Designing a minibinder against kinesin light chain

The target is a fungal kinesin light chain from leotiomyceta, possibly a single domain of the full protein. Its binding site is a helical surface where leucines and valines lie among charged side chains.

The target sequence is: MANLASTYWNQGRWKEAEDLGVLVMETRKRVLGHEHPDTLLSMANLAVTLKQLGRSYEAVRLLEECVTLRGQVLGIEHPDTTSCSTALLEWQVET

The starting binder, 86 residues long, is: SEKERAEEQRKFLLRLIAVVAKRPDLNEKHLKVLEILVELFNGYMGGGLPPKSFAEEKLNQVAAILEEIKNPEIDKKFEEFKKLVN

Predicted complex (target, then binder):
Amino acid sequence: MANLASTYWNQGRWKEAEDLGVLVMETRKRVLGHEHPDTLLSMANLAVTLKQLGRSYEAVRLLEECVTLRGQVLGIEHPDTTSCSTALLEWQVET
Amino acid sequence: SEKERAEEQRKFLLRLIAVVAKRPDLNEKHLKVLEILVELFNGYMGGGLPPKSFAEEKLNQVAAILEEIKNPEIDKKFEEFKKLVN
Repeated sequence: MANLASTYWNQGRWKEAEDLGVLVMETRKRVLGHEHPDTLLSMANLAVTLKQLGRSYEAVRLLEECVTLRGQVLGIEHPDTTSCSTALLEWQVET
Repeated sequence: SEKERAEEQRKFLLRLIAVVAKRPDLNEKHLKVLEILVELFNGYMGGGLPPKSFAEEKLNQVAAILEEIKNPEIDKKFEEFKKLVN
């Protein structure tokens, strides 16, 4: 059985991870640009963090933006784009 | 205790990250430092200390970049963090 106190500690760590993910993503946007591949990676990573926190609608919205931009930059059939869009479809079915 | 050491190090690391991220002259070198520090922060996610070799590797990578940046405020905070880790 999961330790309740340990569960709350893990949730606090995920909130800190979210705050850092936002910081990295915003910093990359400023330094590298909104469509830079590393910025898009930060968006995908933050979407995963939001999903883990149970914030599925926010996670889906961010991943949708990531898929759109990766499609524009790399092409709709690029493996990084299709990997991301597959995850998006899975998350949308769950909501 | 080890848990208390880990918590102290984690909180200091967040402060160091903030100092780097708030630079008005922030560039790709600062961004790389931030990325490495966030990777190190993930090592504290379990509530304990990250593996020693992992922490040493990340600290060495950051140190090399900070030698190119040469910012006294960042350098001071980084040296203080290194003392906590040791």

The binder meets the site with its first two helices and the loop between them. Its nonpolar side chains cover target Leu20, Leu23, Thr27, Val31 and Leu32, while its Arg10 and Glu35 form salt bridges with target Glu16 and Arg28, respectively.

All structures and binding effects here are predictions, not experimental findings. Each design makes two replacements in the binder and is compared with the parent sequence, meaning the best design so far.

Q: In terms of binding, is Arg10His with Leu34Ala an improvement or a regression?

A: A predicted regression. In the parent, Arg10 in helix 1 pairs with target Glu16 and lies against target Arg13, while Leu34 in helix 2 grazes target Thr27. The variant cannot be placed reliably on the target. Histidine is shorter and mostly uncharged, so a lost salt bridge is one plausible cause.

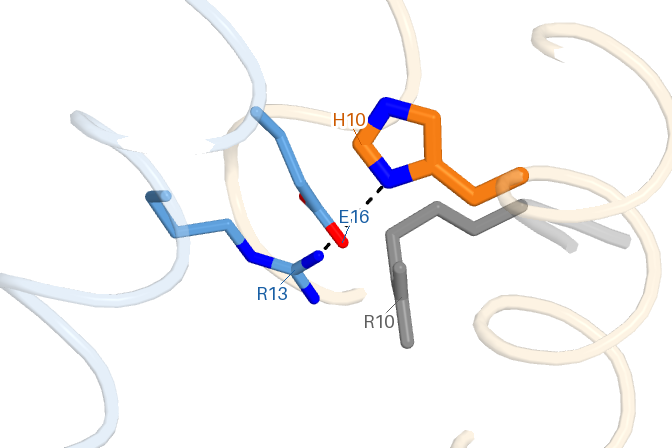
Arg10His is shown with the old side chain in gray, the new one in orange, and target Arg13 and Glu16 in blue. Each close-up shows one of several predicted models, with close polar atoms joined by dashes; only those that persist from model to model count as bonds in the text.

Q: Is Leu31Gln with Met45Ala likely to be harmful to binding?

A: Yes, it is predicted to be harmful. From helix 2, Leu31 nestles among target Thr27, Arg28, Val31 and Leu32, and Met45 rests on target Arg13 and Trp14. No dependable complex emerges for the variant. A polar amide probably suits the leucine's niche poorly, though shortening the methionine may also contribute.

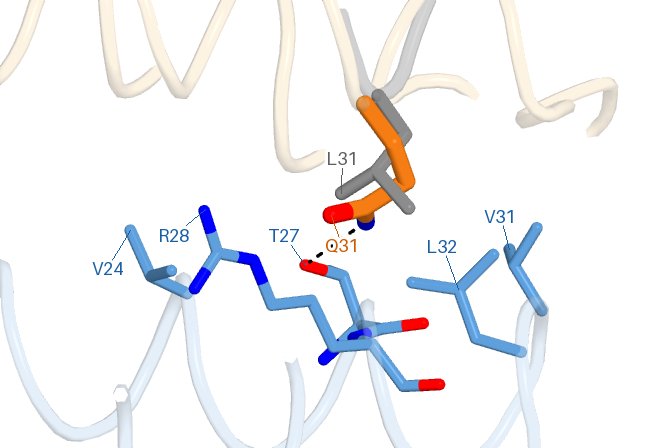
Leu31Gln is shown with target Val24, Thr27, Arg28, Val31 and Leu32.

Q: What is the verdict on Glu7Asp with Glu28Lys: a help, a hindrance, or neither?

A: A predicted help, and this becomes the parent sequence. Early in helix 2, Lys28 reaches target Val31 and Leu32, where glutamate meets only Leu32. In helix 1, Asp7 gives up a faint touch on target Trp9. Elsewhere, binder Leu34 settles onto target Thr27 and binder Met45 leaves target Trp14. Lysine's longer hydrocarbon stem may help, but neither replacement is tested alone.

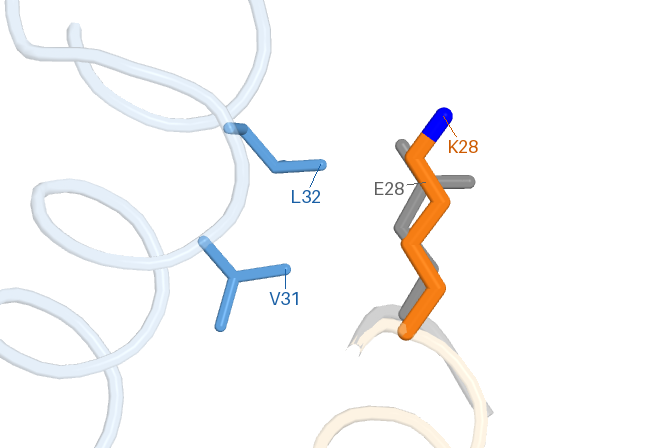
Glu28Lys is shown beside target Val31 and Leu32.

Q: Could Leu26Arg with Leu31Phe give the binder a tighter hold?

A: No, a much looser hold is predicted. The parent's Leu26, in the loop, shares target Thr27 with Leu31, and the variant has no trustworthy bound arrangement. A new charge and a rigid ring could each disrupt this closely fitted patch.

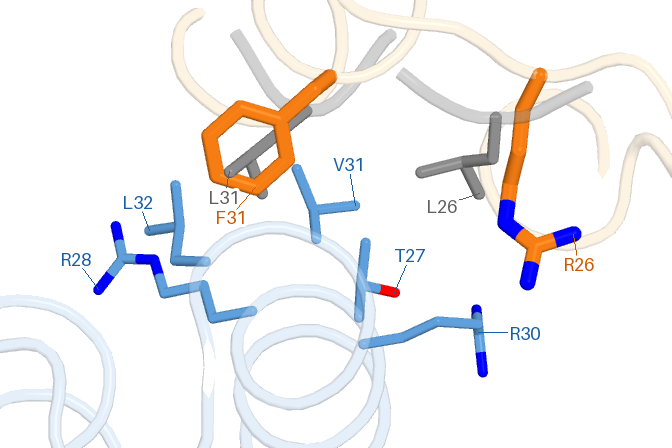
Leu31Phe and Leu26Arg are shown with target Thr27, Arg28, Arg30, Val31 and Leu32.

Q: Would Ala21Ser with Met45Leu hurt the binder's grip?

A: No, predicted binding holds steady, and the parent stays. Ser21 in helix 1 touches target Leu23 just as alanine does. Leu45 keeps methionine's contacts with target Arg13 and Ala17, including a backbone hydrogen bond to Arg13. Both replacements roughly preserve size, which may be why they are tolerated.

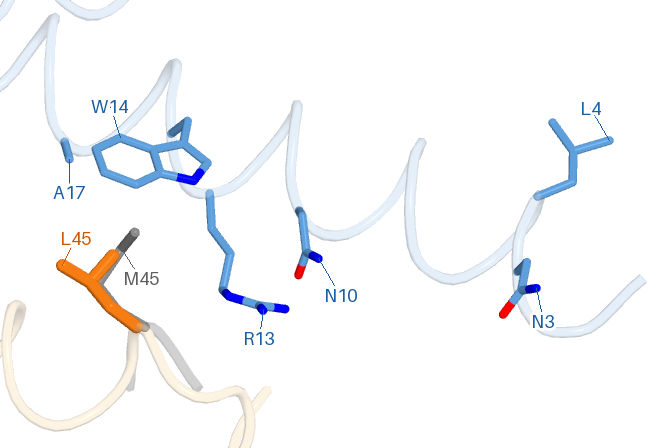
Met45Leu is shown with nearby target residues, including Arg13, Trp14 and Ala17.

Q: Suppose someone swaps in Leu26Tyr and Leu31Trp. Would that be an upgrade for binding?

A: No, a large predicted downgrade. The two binder leucines around target Thr27 become bulky aromatics, and no reliable complex results. Tryptophan offers plenty of nonpolar surface, so the likely difficulty is fitting it between target Thr27, Arg28, Val31 and Leu32.

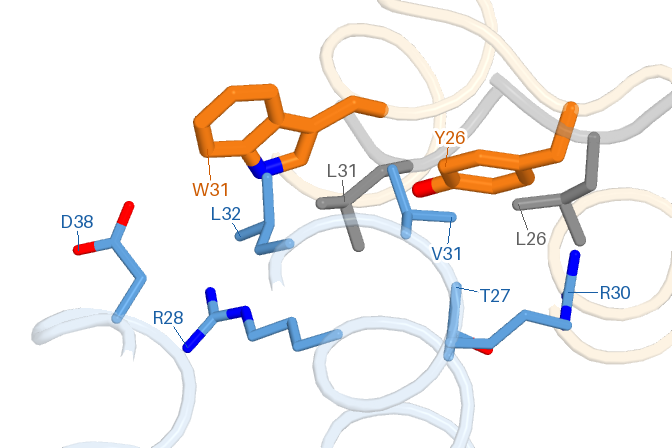
Leu31Trp and Leu26Tyr are shown with target Thr27, Arg28, Arg30, Val31, Leu32 and Asp38.

Q: Is Leu31Phe with Met45Leu an improvement or a regression over the parent sequence?

A: A large regression in predicted binding, with the new contacts too uncertain to describe. Leu45 is tolerated against target Arg13 and Ala17 when paired with Ala21Ser, whereas both designs containing Phe31 fare very badly. That points to the ring being a poor substitute for leucine beside target Val31 and Leu32.

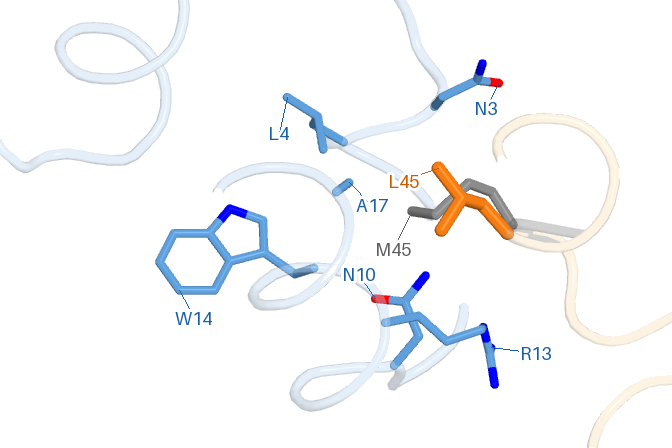
Met45Leu is shown near target Arg13, Trp14 and Ala17, with the variant laid onto the earlier design's pose.

Q: Is Lys28Gln with Val38Ala likely to harm binding?

A: No, the prediction is neutral, and neither is kept. Gln28 retains target Val31 but lets go of Leu32. Ala38, in helix 2, still meets target Leu20 despite its smaller size. Binder Leu14 loses that leucine, while binder Glu35 and Met45 gain packing against target Arg28 and Trp14, so gains and losses may cancel.

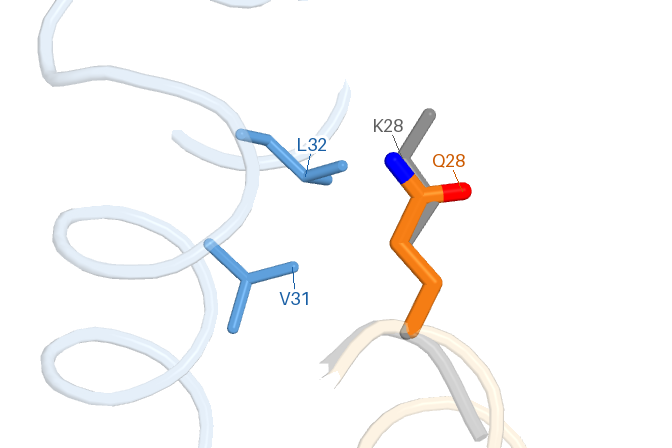
Lys28Gln is shown beside target Val31 and Leu32.

Q: Is Val38Leu with Asn42Leu a help, a hindrance, or neither for binding?

A: A major predicted hindrance. In the parent's helix 2, Val38 sits against target Leu20 and Asn42 has no lasting target contact. The variant's position on the target is unresolved. Extra bulk at 38 may hold the helices apart, although losing the polar asparagine could matter too.

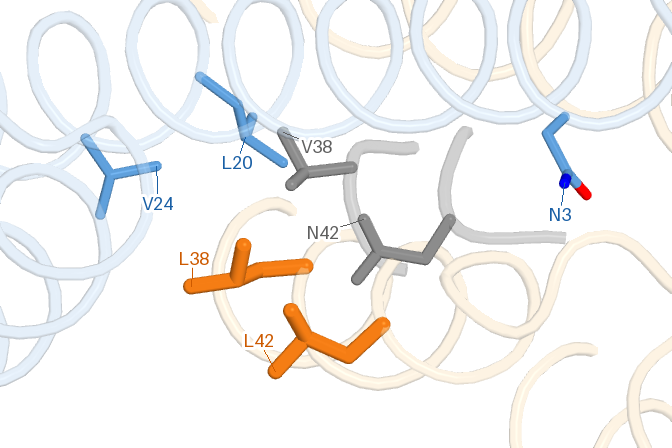
Val38Leu and Asn42Leu are shown with target Asn3, Leu20 and Val24.

Q: Could Leu26Ile with Lys28Glu tighten the binder's hold?

A: No, the modelled hold stays similar, so the parent remains. Ile26 keeps target Thr27 and adds Val31, while Glu28 drops target Val31 and keeps Leu32. Among other shifts, binder Ala21 gains a backbone hydrogen bond to target Arg30, and binder Glu35 loses its salt bridge to target Arg28. The contacts seem to be traded about evenly.

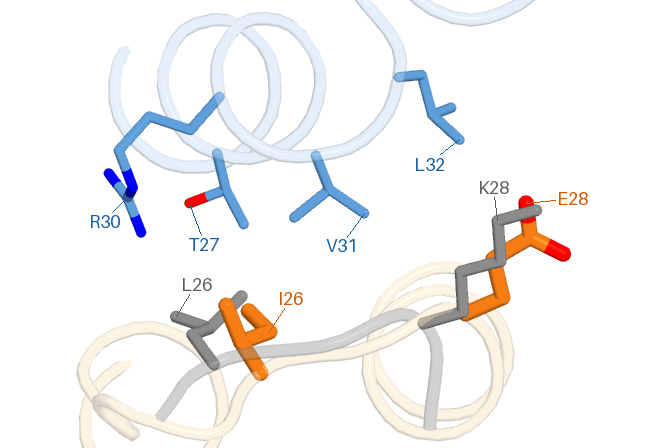
Leu26Ile and Lys28Glu are shown with target Thr27, Arg30, Val31 and Leu32.

Q: Would Lys3Trp with Phe41Val hurt the binder's grip?

A: No, it is predicted to improve it, and both replacements carry forward. Early in helix 1, Trp3 leans on target Trp9, where lysine has no stable partner. In helix 2, Val41 keeps target Leu20 but gives up phenylalanine's contacts with target Glu16 and Ala17. Binder Arg10 and Met45 also lose some contact with target Arg13. The gain could come from aromatic packing, an easier fit at 41, or both.

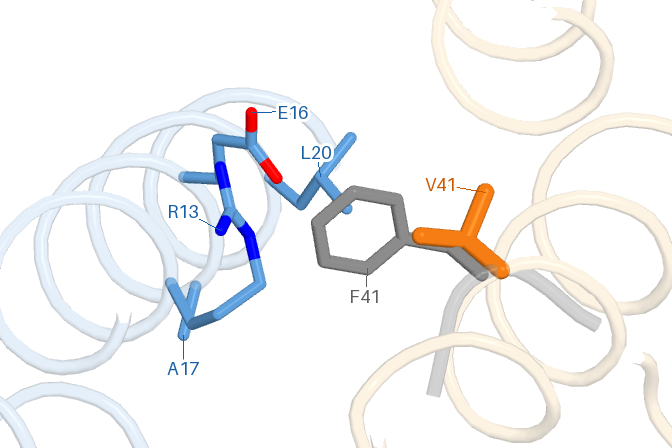
Phe41Val is shown with target Arg13, Glu16, Ala17 and Leu20.

Q: Suppose Leu34Val and Val38Ala go in together. Would that be an upgrade?

A: Yes, a predicted upgrade, and the new parent sequence. Binder position 34 shifts from target Thr27 to Val24, while Ala38 stays on target Leu20. In helix 1, Ile17 and Ala18 now reach target Leu23, and Arg10 lies against target Glu16. Binder Lys28 and Met45 release target Leu32 and Arg13. Smaller side chains on helix 2 may let helix 1 sit closer to the target.

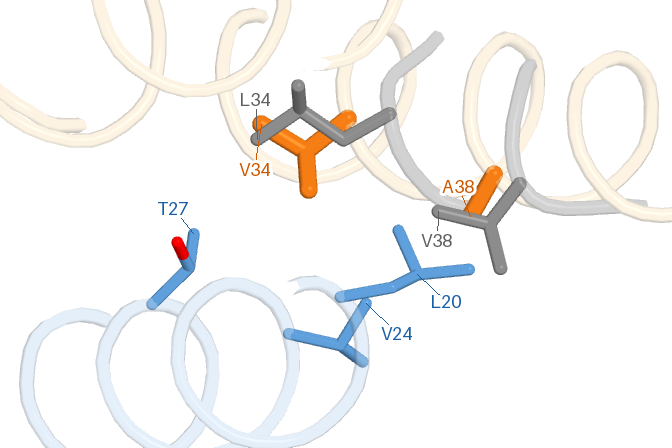
Val38Ala and Leu34Val are shown with target Leu20, Val24 and Thr27.

Q: For binding, is Leu14Phe with Ala38Val an improvement or a regression?

A: A computed regression. Phe14 in helix 1 keeps leucine's contacts with target Glu16 and Leu20, but Val38 only skims target Leu20 and Val24, where alanine rests on Leu20. Binder Arg10, Ala18 and Val34 lose their packing against target Glu16, Leu23 and Val24. Added bulk at either position may undo the close fit.

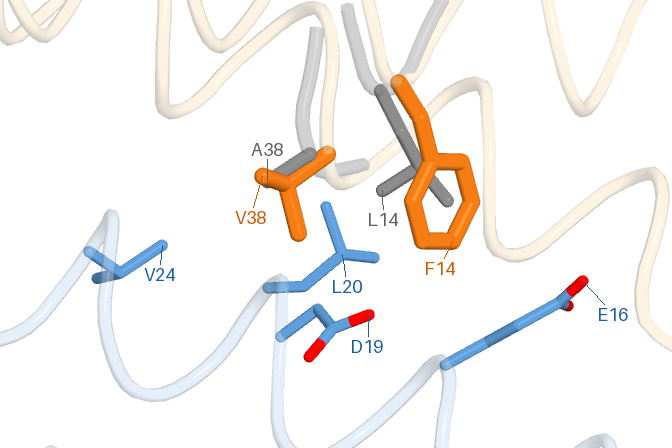
Leu14Phe and Ala38Val are shown with target Glu16, Asp19, Leu20 and Val24.

Q: Is Leu26Val with Val41Trp likely to be harmful?

A: No, it is predicted to be neutral, and the parent is unchanged. The shorter Val26 loses target Thr27 but keeps Arg30 and Val31. Trp41 spreads from target Leu20 onto Glu16 and Ala17. Among other changes, binder Lys11 gains a salt bridge to target Glu16, while binder Ile17 leaves target Leu23. Position 41 apparently has room for a large ring, so smallness alone cannot be the rule there.

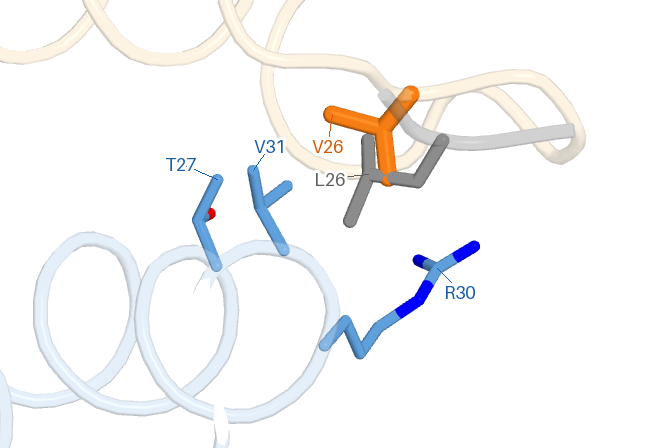
Leu26Val is shown with target Thr27, Arg30 and Val31.

Q: What is the verdict on Arg23Gln with Ala38Val: a help, a hindrance, or neither?

A: A predicted hindrance. Gln23 preserves the loop's backbone hydrogen bond to target Arg30, and Val38 still meets target Leu20. The losses lie in helix 1, where Arg10 and Ile17 lose packing against target Glu16 and Leu23, and Ala21 loses its backbone hydrogen bond to target Arg30. Both designs that restore Val38 fall behind, suggesting that this parent prefers alanine there.

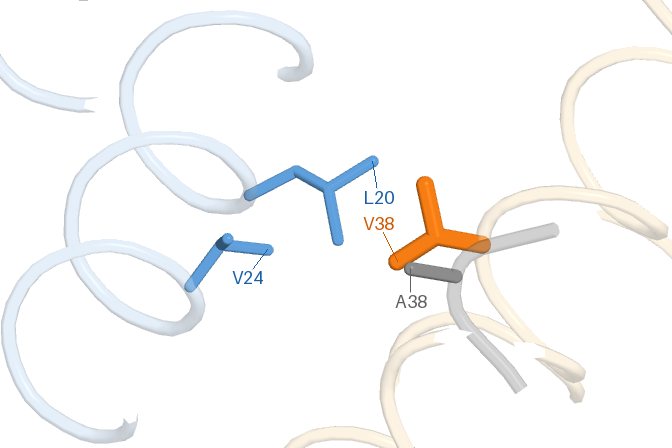
Ala38Val is shown beside target Leu20 and Val24.

Q: Could Lys28Arg with Glu35His give a tighter hold?

A: No, the expected hold stays similar, and neither is adopted. Arg28 touches target Val31 as lysine does. In helix 2, His35 exchanges the salt bridge to target Arg28 for a hydrogen bond and packing. It also removes a negative charge near target Asp38, which may help offset the lost bridge.

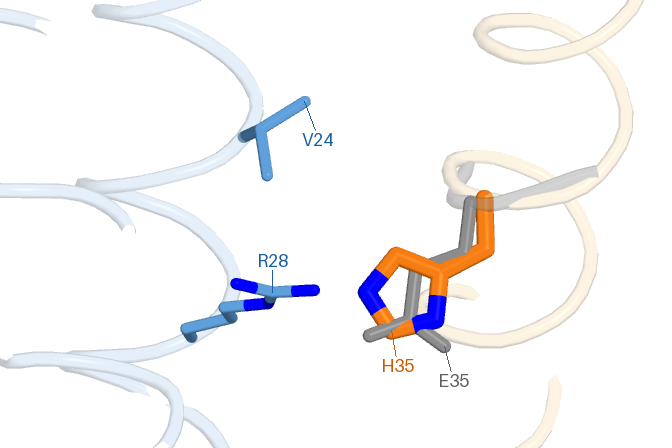
Glu35His is shown beside target Val24 and Arg28.

Q: Would Lys28Glu with Glu35Asp hurt the binder's grip?

A: No, binding is predicted to hold steady, and the parent stays. Asp35, though shorter, still forms the salt bridge with target Arg28. Binder Glu28 keeps target Val31 despite the reversed charge, suggesting that this contact relies on the side chain's carbon stem.

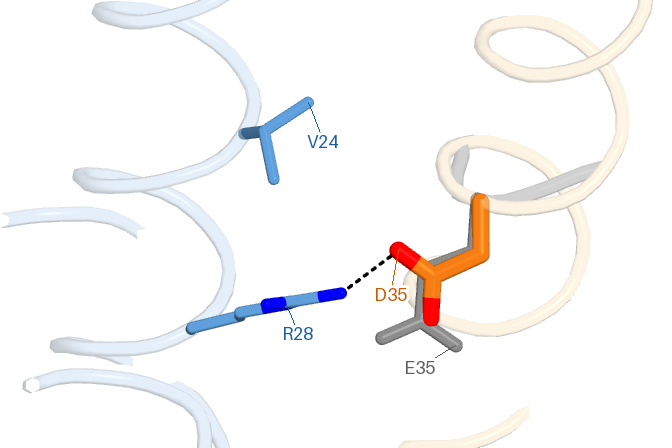
Glu35Asp is shown beside target Val24 and Arg28.

Q: Suppose someone swaps in Trp3Glu and Lys28Glu. Would that be an upgrade?

A: No, the prediction is more of a wash, and neither is kept. Glu3 loses the tryptophan's contact with target Trp9, and Glu28 only brushes target Val31. The contacts do not explain why this costs so little, but Trp3 appears dispensable in this parent.

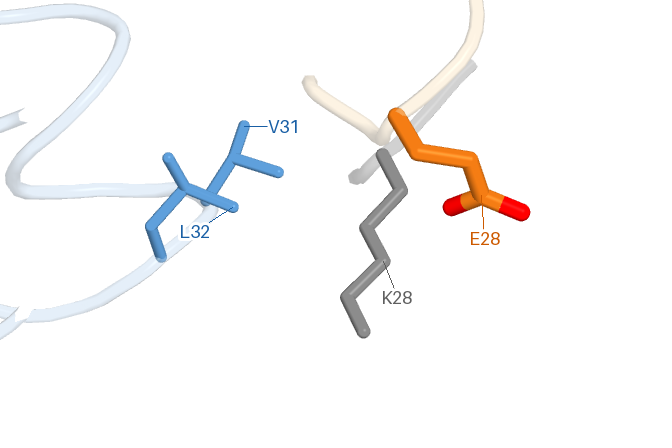
Lys28Glu is shown beside target Val31 and Leu32.

The best design overall carries Lys3Trp, Glu7Asp, Glu28Lys, Leu34Val, Val38Ala and Phe41Val. It is predicted to bind far better than the starting binder, and its interface is modelled with confidence.

Its sequence is: SEWERADEQRKFLLRLIAVVAKRPDLNKKHLKVVEILAELVNGYMGGGLPPKSFAEEKLNQVAAILEEIKNPEIDKKFEEFKKLVN

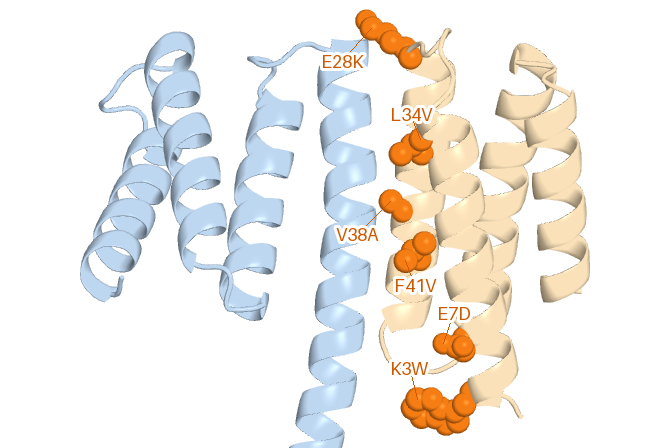
The final complex is shown with the target in pale blue, the binder in pale orange, and the side chains that differ from the start as orange spheres.

For this target, the predictions favor aliphatic side chains of the right size. Binder Leu31 fills the niche formed by target Thr27, Arg28, Val31 and Leu32, supported by leucine, isoleucine or valine at loop position 26. Binder Leu14, Ile17 and Ala18 cover target Leu20 and Leu23, while the compact pair Val34 and Ala38 meets target Val24 and Leu20.

Around that core, the predictions favor binder Arg10 opposite target Glu16, an acid or histidine at binder position 35 for target Arg28, and backbone hydrogen bonds linking binder positions 21 and 23 to target Arg30. Binder positions 3, 28 and 41 accept quite different side chains.

Because the replacements come in pairs, blame for any single one is an inference. The clearest things to avoid are an aromatic at binder position 31 and added bulk at 38, with further caution about making position 31 polar or giving up Arg10.